The starting design is a nanobody directed at an acid phosphatase from sacred lotus, Nelumbo nucifera.

Target sequence, possibly one domain of the enzyme: MPFEESGSRSNLYYSFSVAGVHVVMLGSYTDFDAGSAQYKWLHADLAKVDRARTPWIVALLHAPWYNTDSAHQGEGESMRKAMEGLLYQARVDIVFAGHVHAYERFGDQCGPVHMTVGDGGNREGFALTFEKPSPPISQFQEASFGHGRLRVVNETHAHWSWHRNDDPDSTIRDEVWLESLAASRACGVSLQAHAPSTSDEL

Starting nanobody: EVQLVESGGGVVQPGGSLRLSCVASRINFSTRFMAWYRQTPGNQRDWLATIDDNGITVYADSVKGRFTVSRDNAKNTVYLQMNSLRPEDTALYYCRDFFDRYWGQGTLVTVSS

Structure prediction before any mutation:
Amino acid sequence: MPFEESGSRSNLYYSFSVAGVHVVMLGSYTDFDAGSAQYKWLHADLAKVDRARTPWIVALLHAPWYNTDSAHQGEGESMRKAMEGLLYQARVDIVFAGHVHAYERFGDQCGPVHMTVGDGGNREGFALTFEKPSPPISQFQEASFGHGRLRVVNETHAHWSWHRNDDPDSTIRDEVWLESLAASRACGVSLQAHAPSTSDEL
Amino acid sequence: EVQLVESGGGVVQPGGSLRLSCVASRINFSTRFMAWYRQTPGNQRDWLATIDDNGITVYADSVKGRFTVSRDNAKNTVYLQMNSLRPEDTALYYCRDFFDRYWGQGTLVTVSS
């Protein structure tokens, strides 16, 4: 079981690595404060990551930490306050969330990109309105069915696109290039890599 | 480039104590989580302890109660006080920024009778 292999004592939070990506599943409804088993597990799990082997870290959770949809306001706030600093320090690249039945993407400089993708076609219908005015961190919002595609191009760049399902050609409605935070010169602790024989472009 | 210099290792008898130091440079040290690891030959590095930017600490179960991590931001230095040392603590000890990909040379701790 993936939770056992990652050192978790619960299937409610765990991690695994695939194709250069370290994937972390977090439990929105399991204790998450700094004294909790989940927090301590996450801390140890992220500390063990070797970004040379898995250049990308992606976290998945249910209740979004950032939400401008009128539905489910505030539900992720306590978890965000408790864990956000850890994800930032770990250079987690992307946080995916569900729960809210709309698509929304959030980002700021040098933190994880947060994407709510809970609108993959369920029976509960859409969350119908977004709070106005939108905060600066909210980069894109859409209340429609859709799906996202993350294409990890290499250790430094990935491409994200979100496609509206209702269109005949699955129209791309949101699109962004992502730079791995572990490799980012603007957000890194060093301007130089120590890779032997590699050409670094300053 | 990030530079990490570990020191304070040596040979000590079981039950003894050592204090390791790690000086980090070319990093915004005061805002970073710093962590200690150790490695035995043929094995992955094991995480031991982390100290966050506010001084809050987290320990691996194997060292909790015996090891204490601390930091001095003015000196860009993180410390590991190791007490009640056991032969299984014999390893090469490293520090780094919590998720930096660079490692120093480490400092060797040998616990033997």

Every structure and binding outcome here is a computational prediction, and none has been measured. Numbering is sequential along each chain and follows no antibody scheme.

The nanobody lies across two target helices, one carrying Lys40, His43, Ala44 and Ala47, the other Leu86 and Gln89. Its Phe33 (CDR1) and Phe98 (CDR3) both pack against target His43 and Leu86. From CDR2, Thr50 hydrogen-bonds to that histidine and Val58 rests beside it. Framework Tyr37 and Trp47 meet target Ala47, while the backbones of Thr31 and Phe33 hydrogen-bond to target Gln89.

The first variant combines Arg32→Lys in CDR1, where the arginine sits near the like-charged target Arg91, with Tyr102→His at a CDR3 position lacking steady contact. Binding is predicted to weaken sharply, and no reliable pose emerges. Lysine keeps the charge but has fewer hydrogen-bond donors, which may matter, although either mutation could be responsible.

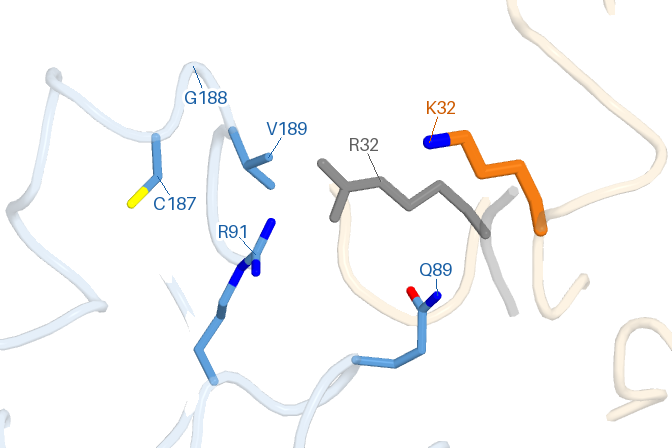
Arg32→Lys near target Gln89, Arg91 and Gly188, with the old side chain gray, the new one orange and target residues blue. The close-ups each come from a single predicted structure, whose polar contacts are dashed; the text counts only contacts that most of the models share.

Arg101→Ile and Tyr102→Lys change the end of CDR3, where Arg101 only grazes target Ala182 and Ala183. The pair is predicted to strengthen binding and becomes the parent sequence. Ile101 packs against target Arg51, while Lys102 makes no lasting contact. Trading a positive charge for a hydrophobic group plausibly suits this arginine-bearing edge.

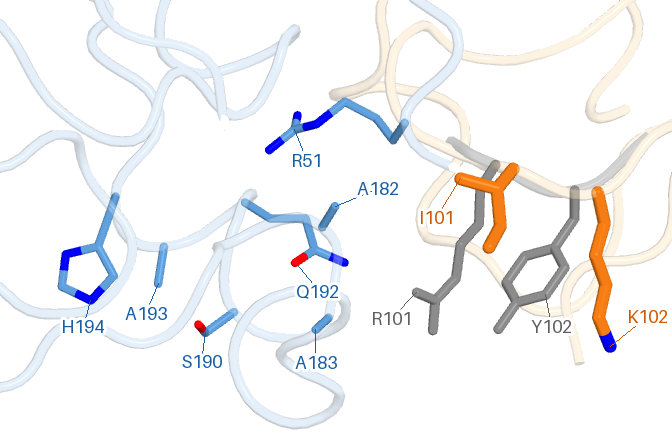
Arg101→Ile and Tyr102→Lys, with target Arg51, Ala182 and Ala183.

Asn54→Lys alters a CDR2 residue with no regular partner, and Phe98→Val shrinks a ring that touches target His43, Ala47, Leu86, Gln89 and Ala90. Predicted binding is much weaker, with no dependable placement. Valine is probably too short to bridge the two helices, though the lysine may contribute.

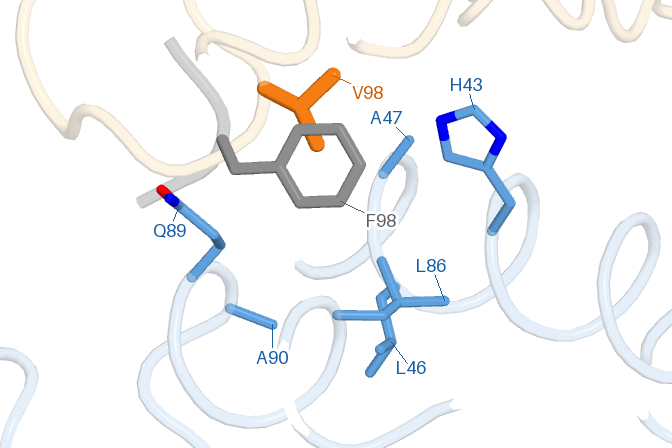
Phe98→Val among target His43, Ala47, Leu86 and Gln89.

The next variant carries Asn28→Ile in CDR1, with Asp100→Gly and Ile101→Arg in CDR3. In the parent sequence, Asn28 rests on target Gln192, Ile101 rests on target Arg51, and Asp100 is free. The set is predicted to weaken binding. Ile28 just brushes target Leu191, and neither Gly100 nor Arg101 holds a contact. The nanobody shifts, gaining packing through Phe99 but losing some through Tyr37 and Trp47, along with Phe33's backbone hydrogen bond. Lost packing at 101 or a looser CDR3 could explain this.

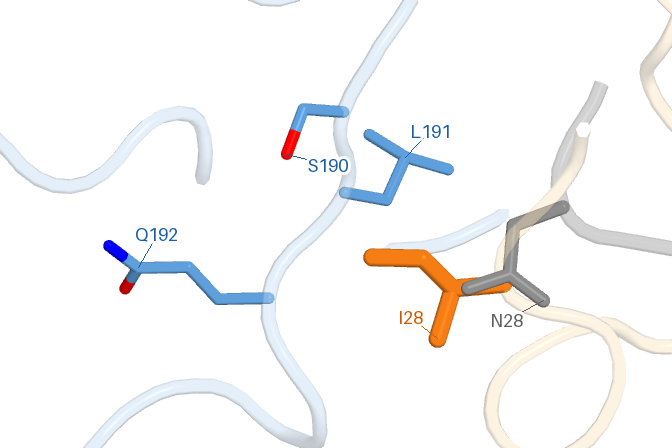
Asn28→Ile beside target Leu191 and Gln192.

Arg32→Pro comes with Phe98→Asn. Although close to target Arg91, the parent's Arg32 hydrogen-bonds to the backbone of target Gly188 and packs on Leu191; Phe98 spans the two helices. Weaker binding is predicted, in a different pose. Pro32 lies against target Gln89, and Asn98 hydrogen-bonds to the backbone of target Ala47 and Val49. These contacts apparently cannot replace the ring and the long arginine.

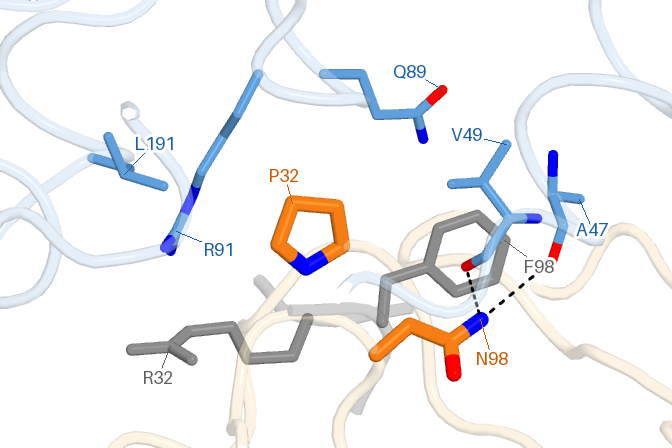
Phe98→Asn and Arg32→Pro near target Ala47, Val49 and Gln89, with the old binder laid onto the new pose.

Asn28→Asp, Val58→Thr and Asp100→Gly change, respectively, the contact with target Gln192, the packing on target Lys40 and His43, and an unengaged position. They are predicted to weaken binding greatly, leaving the pose uncertain. Threonine resembles valine in shape but puts a hydroxyl into a packed site, one possible cost among three.

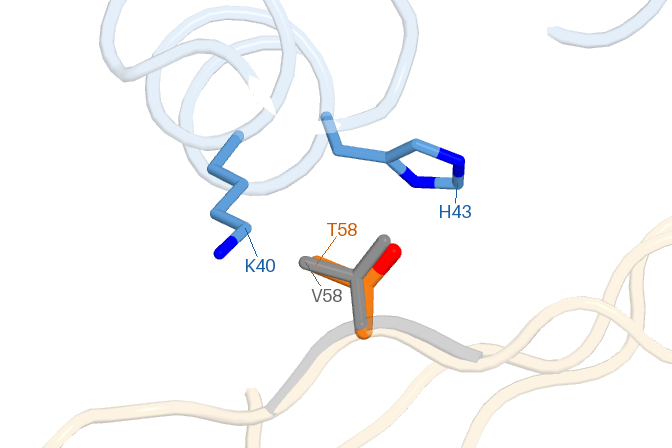
Val58→Thr beside target Lys40 and His43, with the variant laid onto the earlier pose.

Asn28→Ile is tried again, now with Gly55→Asp in CDR2 and Arg96→Lys in CDR3. Asn28 touches target Gln192, Gly55 has no steady partner, and Arg96 skims target Ala47 and Val49. This combination is predicted to strengthen binding and is carried forward. Ile28 packs on target Leu191, a natural hydrophobic match, while Asp55 and Lys96 stay unengaged. The unchanged Phe99 gains packing on target Tyr88 and Gln89 and a backbone-to-backbone hydrogen bond with Gln89. Since Ile28 also appears in a variant predicted to bind less well, it cannot take sole credit.

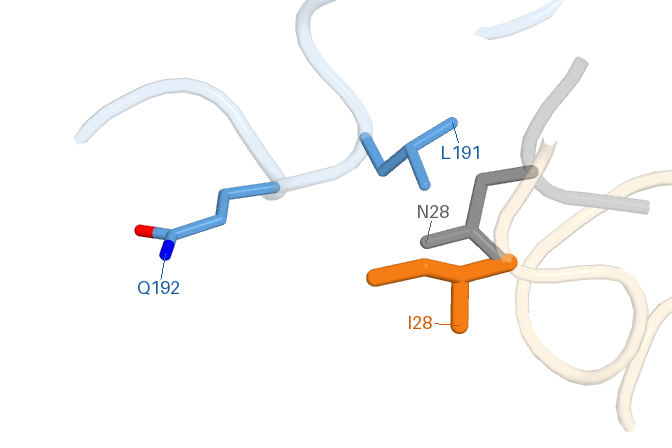
Asn28→Ile with target Leu191 and Gln192.

Arg32→Thr, Thr50→Pro and Phe99→Ile reach into all three CDRs. Arg32 now only grazes target Gln89 and Ser190, Thr50 hydrogen-bonds to target His43, and Phe99 lies against target Tyr88, Gln89 and Arg91. The predicted loss of binding is large, and no pose is trustworthy. Proline removes the hydroxyl and may distort its strand, while isoleucine lacks the ring's flat surface.

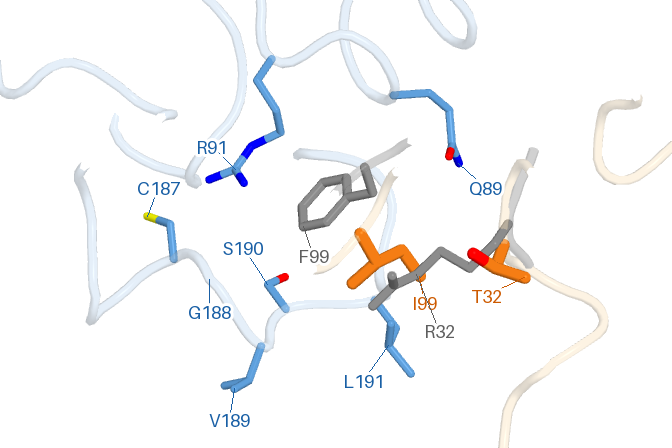
Phe99→Ile and Arg32→Thr near target Gln89, Arg91 and Ser190, with the variant laid onto the earlier pose.

Phe33→Leu and Phe99→Glu replace two rings, the first packed on target His43, Leu86 and Gln89, the second on target Tyr88, Gln89 and Arg91. Ile101→Val shortens a residue now only faintly touching target Ala182. The variant is predicted to bind far more weakly and cannot be placed with confidence. Glutamate could in principle pair with target Arg91, but this site may need aromatic packing more than charge.

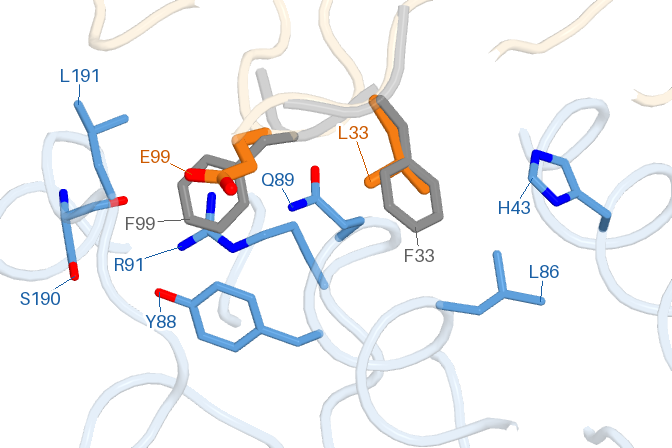
Phe33→Leu and Phe99→Glu near target His43, Leu86, Tyr88 and Arg91, with the variant laid onto the earlier pose.

Another variant combines Ile28→Asp, Thr31→Gln and Ile101→Phe. Ile28 packs on target Leu191, Thr31's backbone bonds to target Gln89, and Ile101 lightly meets target Ala182. Together they are predicted to weaken binding. Gln31 keeps the backbone bond, but Asp28 and Phe101 find no stable partner, and Phe99 loses its backbone pairing with target Gln89. A carboxylate is probably a poor neighbour for the target's leucine.

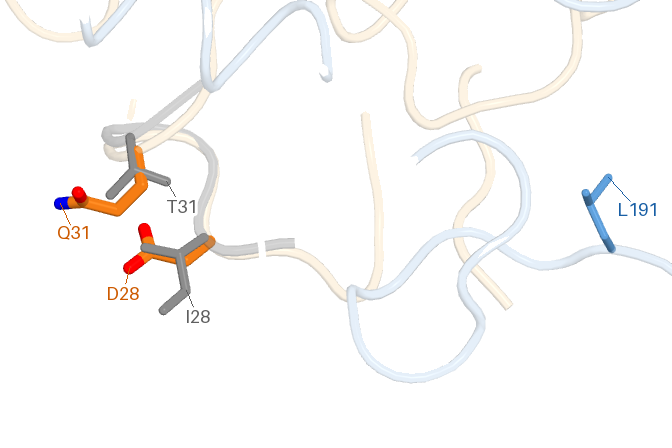
Thr31→Gln and Ile28→Asp, with target Leu191.

Ile27→Phe and Ile56→Leu change residues that lightly touch target Leu191 and Ala34, respectively, while Phe33→Tyr adds a hydroxyl to the ring between the helices. Predicted binding falls steeply. Phe27 reaches target Gln192 and Leu56 remains peripheral. Tyr33 keeps target Leu86 and Gln89 but loses His43, and the pose shifts, costing Phe99 its backbone hydrogen bonds and its packing on target Tyr88. The larger side chain at 33 may fit poorly here.

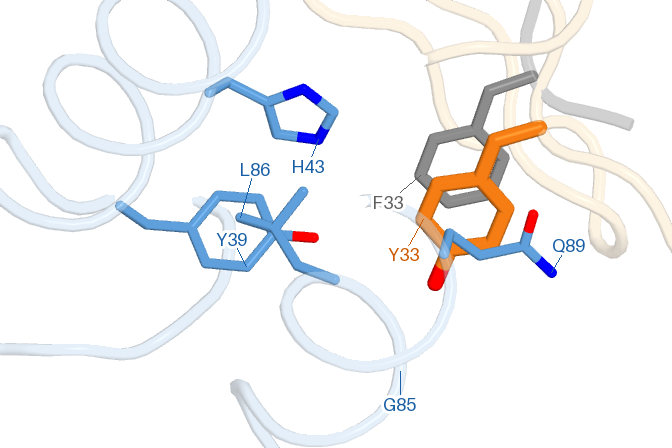
Phe33→Tyr among target His43, Leu86 and Gln89.

Phe33→Gly removes that ring entirely, Thr50→Ser trims the other partner of target His43 beside it, and Lys102→Tyr restores a noncontacting residue. The variant is predicted to strengthen binding and becomes the parent sequence. Gly33 keeps the backbone hydrogen bond to target Gln89, Ser50 keeps the bond to target His43, and Tyr102 stays free. The nanobody resettles: Asp52 hydrogen-bonds to target Tyr39, Trp47 reaches target Lys48, and Lys64 leaves the like-charged target Lys40. In exchange, Thr31 loses its backbone bond, Phe98 loses target Leu86, and Arg32 again nears target Arg91. Less bulk may allow a better seating, though no mutation is isolated.

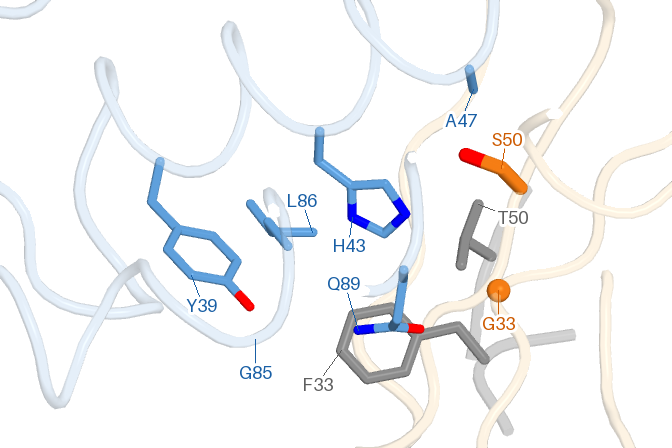
Phe33→Gly and Thr50→Ser with target Tyr39, His43, Leu86 and Gln89.

Arg32→Gln and Asp52→Phe each remove a charge. Arg32 bonds to the backbone of target Gly188, and Asp52 bonds to target Tyr39 while packing on His43. Binding is predicted to weaken severely, without a credible pose. Phenylalanine cannot keep the hydrogen bond and may crowd the helix, and glutamine may fall short of the target backbone.

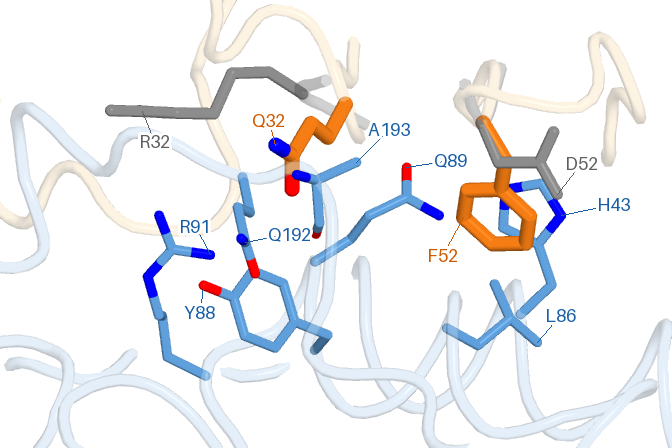
Asp52→Phe and Arg32→Gln near target His43, Gln89 and Arg91, with the variant laid onto the earlier pose.

Ser50→Gly deletes the hydroxyl bonded to target His43, Phe98→Trp enlarges the ring on target His43, Ala47, Gln89 and Ala90, and Ile101→Ser replaces the residue packed on target Arg51 and Ala52. Much weaker binding is predicted, and the placement is unresolved. Tryptophan may overfill its site, but the other two mutations also remove contact-making groups.

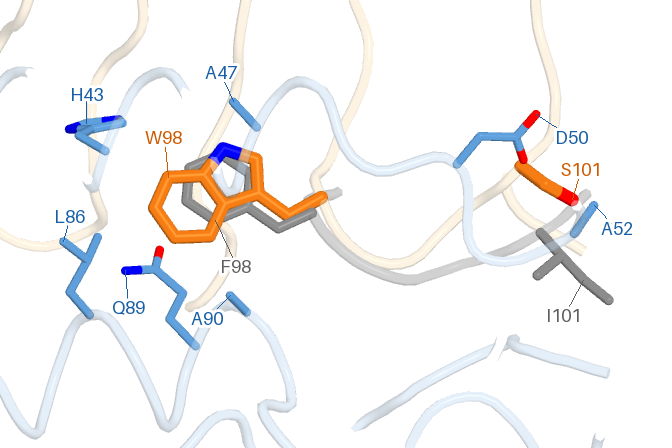
Phe98→Trp and Ile101→Ser with target His43, Ala47, Ala52 and Ala90.

Val58→His changes a residue packed on target Lys40, His43 and Ala44, and Phe98→Ile replaces the ring between the helices. This pair is predicted to weaken binding drastically, again with no convincing pose. Histidine may be too large and polar for its site, and branched isoleucine may not cover the surface that phenylalanine does.

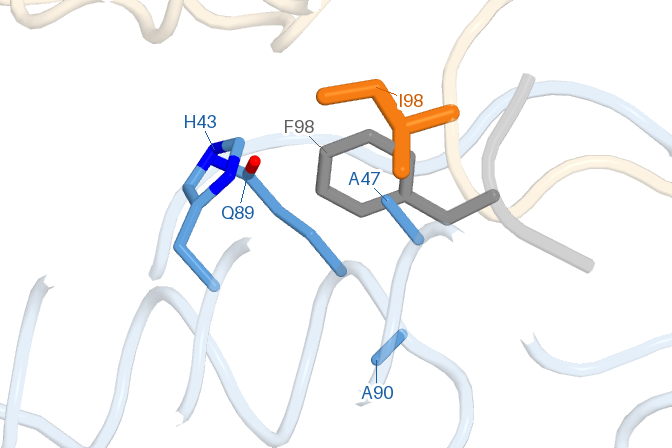
Phe98→Ile among target His43, Ala47, Gln89 and Ala90.

The best design overall carries Asn28→Ile, Phe33→Gly, Thr50→Ser, Gly55→Asp, Arg96→Lys and Arg101→Ile. It is predicted to bind far more strongly than the start, with a confidently modelled interface.

Final nanobody: EVQLVESGGGVVQPGGSLRLSCVASRIIFSTRGMAWYRQTPGNQRDWLASIDDNDITVYADSVKGRFTVSRDNAKNTVYLQMNSLRPEDTALYYCKDFFDIYWGQGTLVTVSS

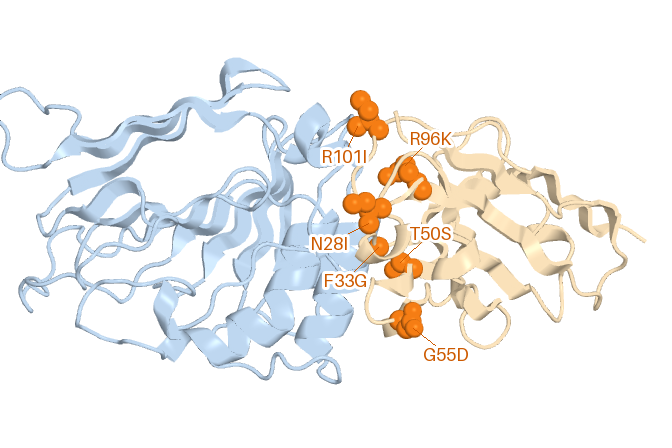
The final complex, with the target pale blue, the nanobody pale orange and side chains that differ from the start as orange spheres.

The predictions favor a binder that bridges target His43 and Gln89, though each preference is inferred from grouped mutations. Keep phenylalanine at 98 between the helices and at 99 against target Arg91, with Val58, Trp47 and Tyr37 along the target helix from Lys40 to Lys48. Supply small polar partners: Ser50 for target His43, Asp52 for target Tyr39 and Asp53 for target Gln89. Position 33 can do without a side chain, at least alongside Ser50, while its backbone holds target Gln89. Isoleucine at 101 suits target Arg51 and Ala52, and Arg32 is worth keeping despite the nearby positive charge, since every variant replacing it is predicted to bind less well. Avoid resizing Phe98, polar residues at 58, aspartate at 28, extra bulk at 33 or 52, and loss of the hydroxyl at 50.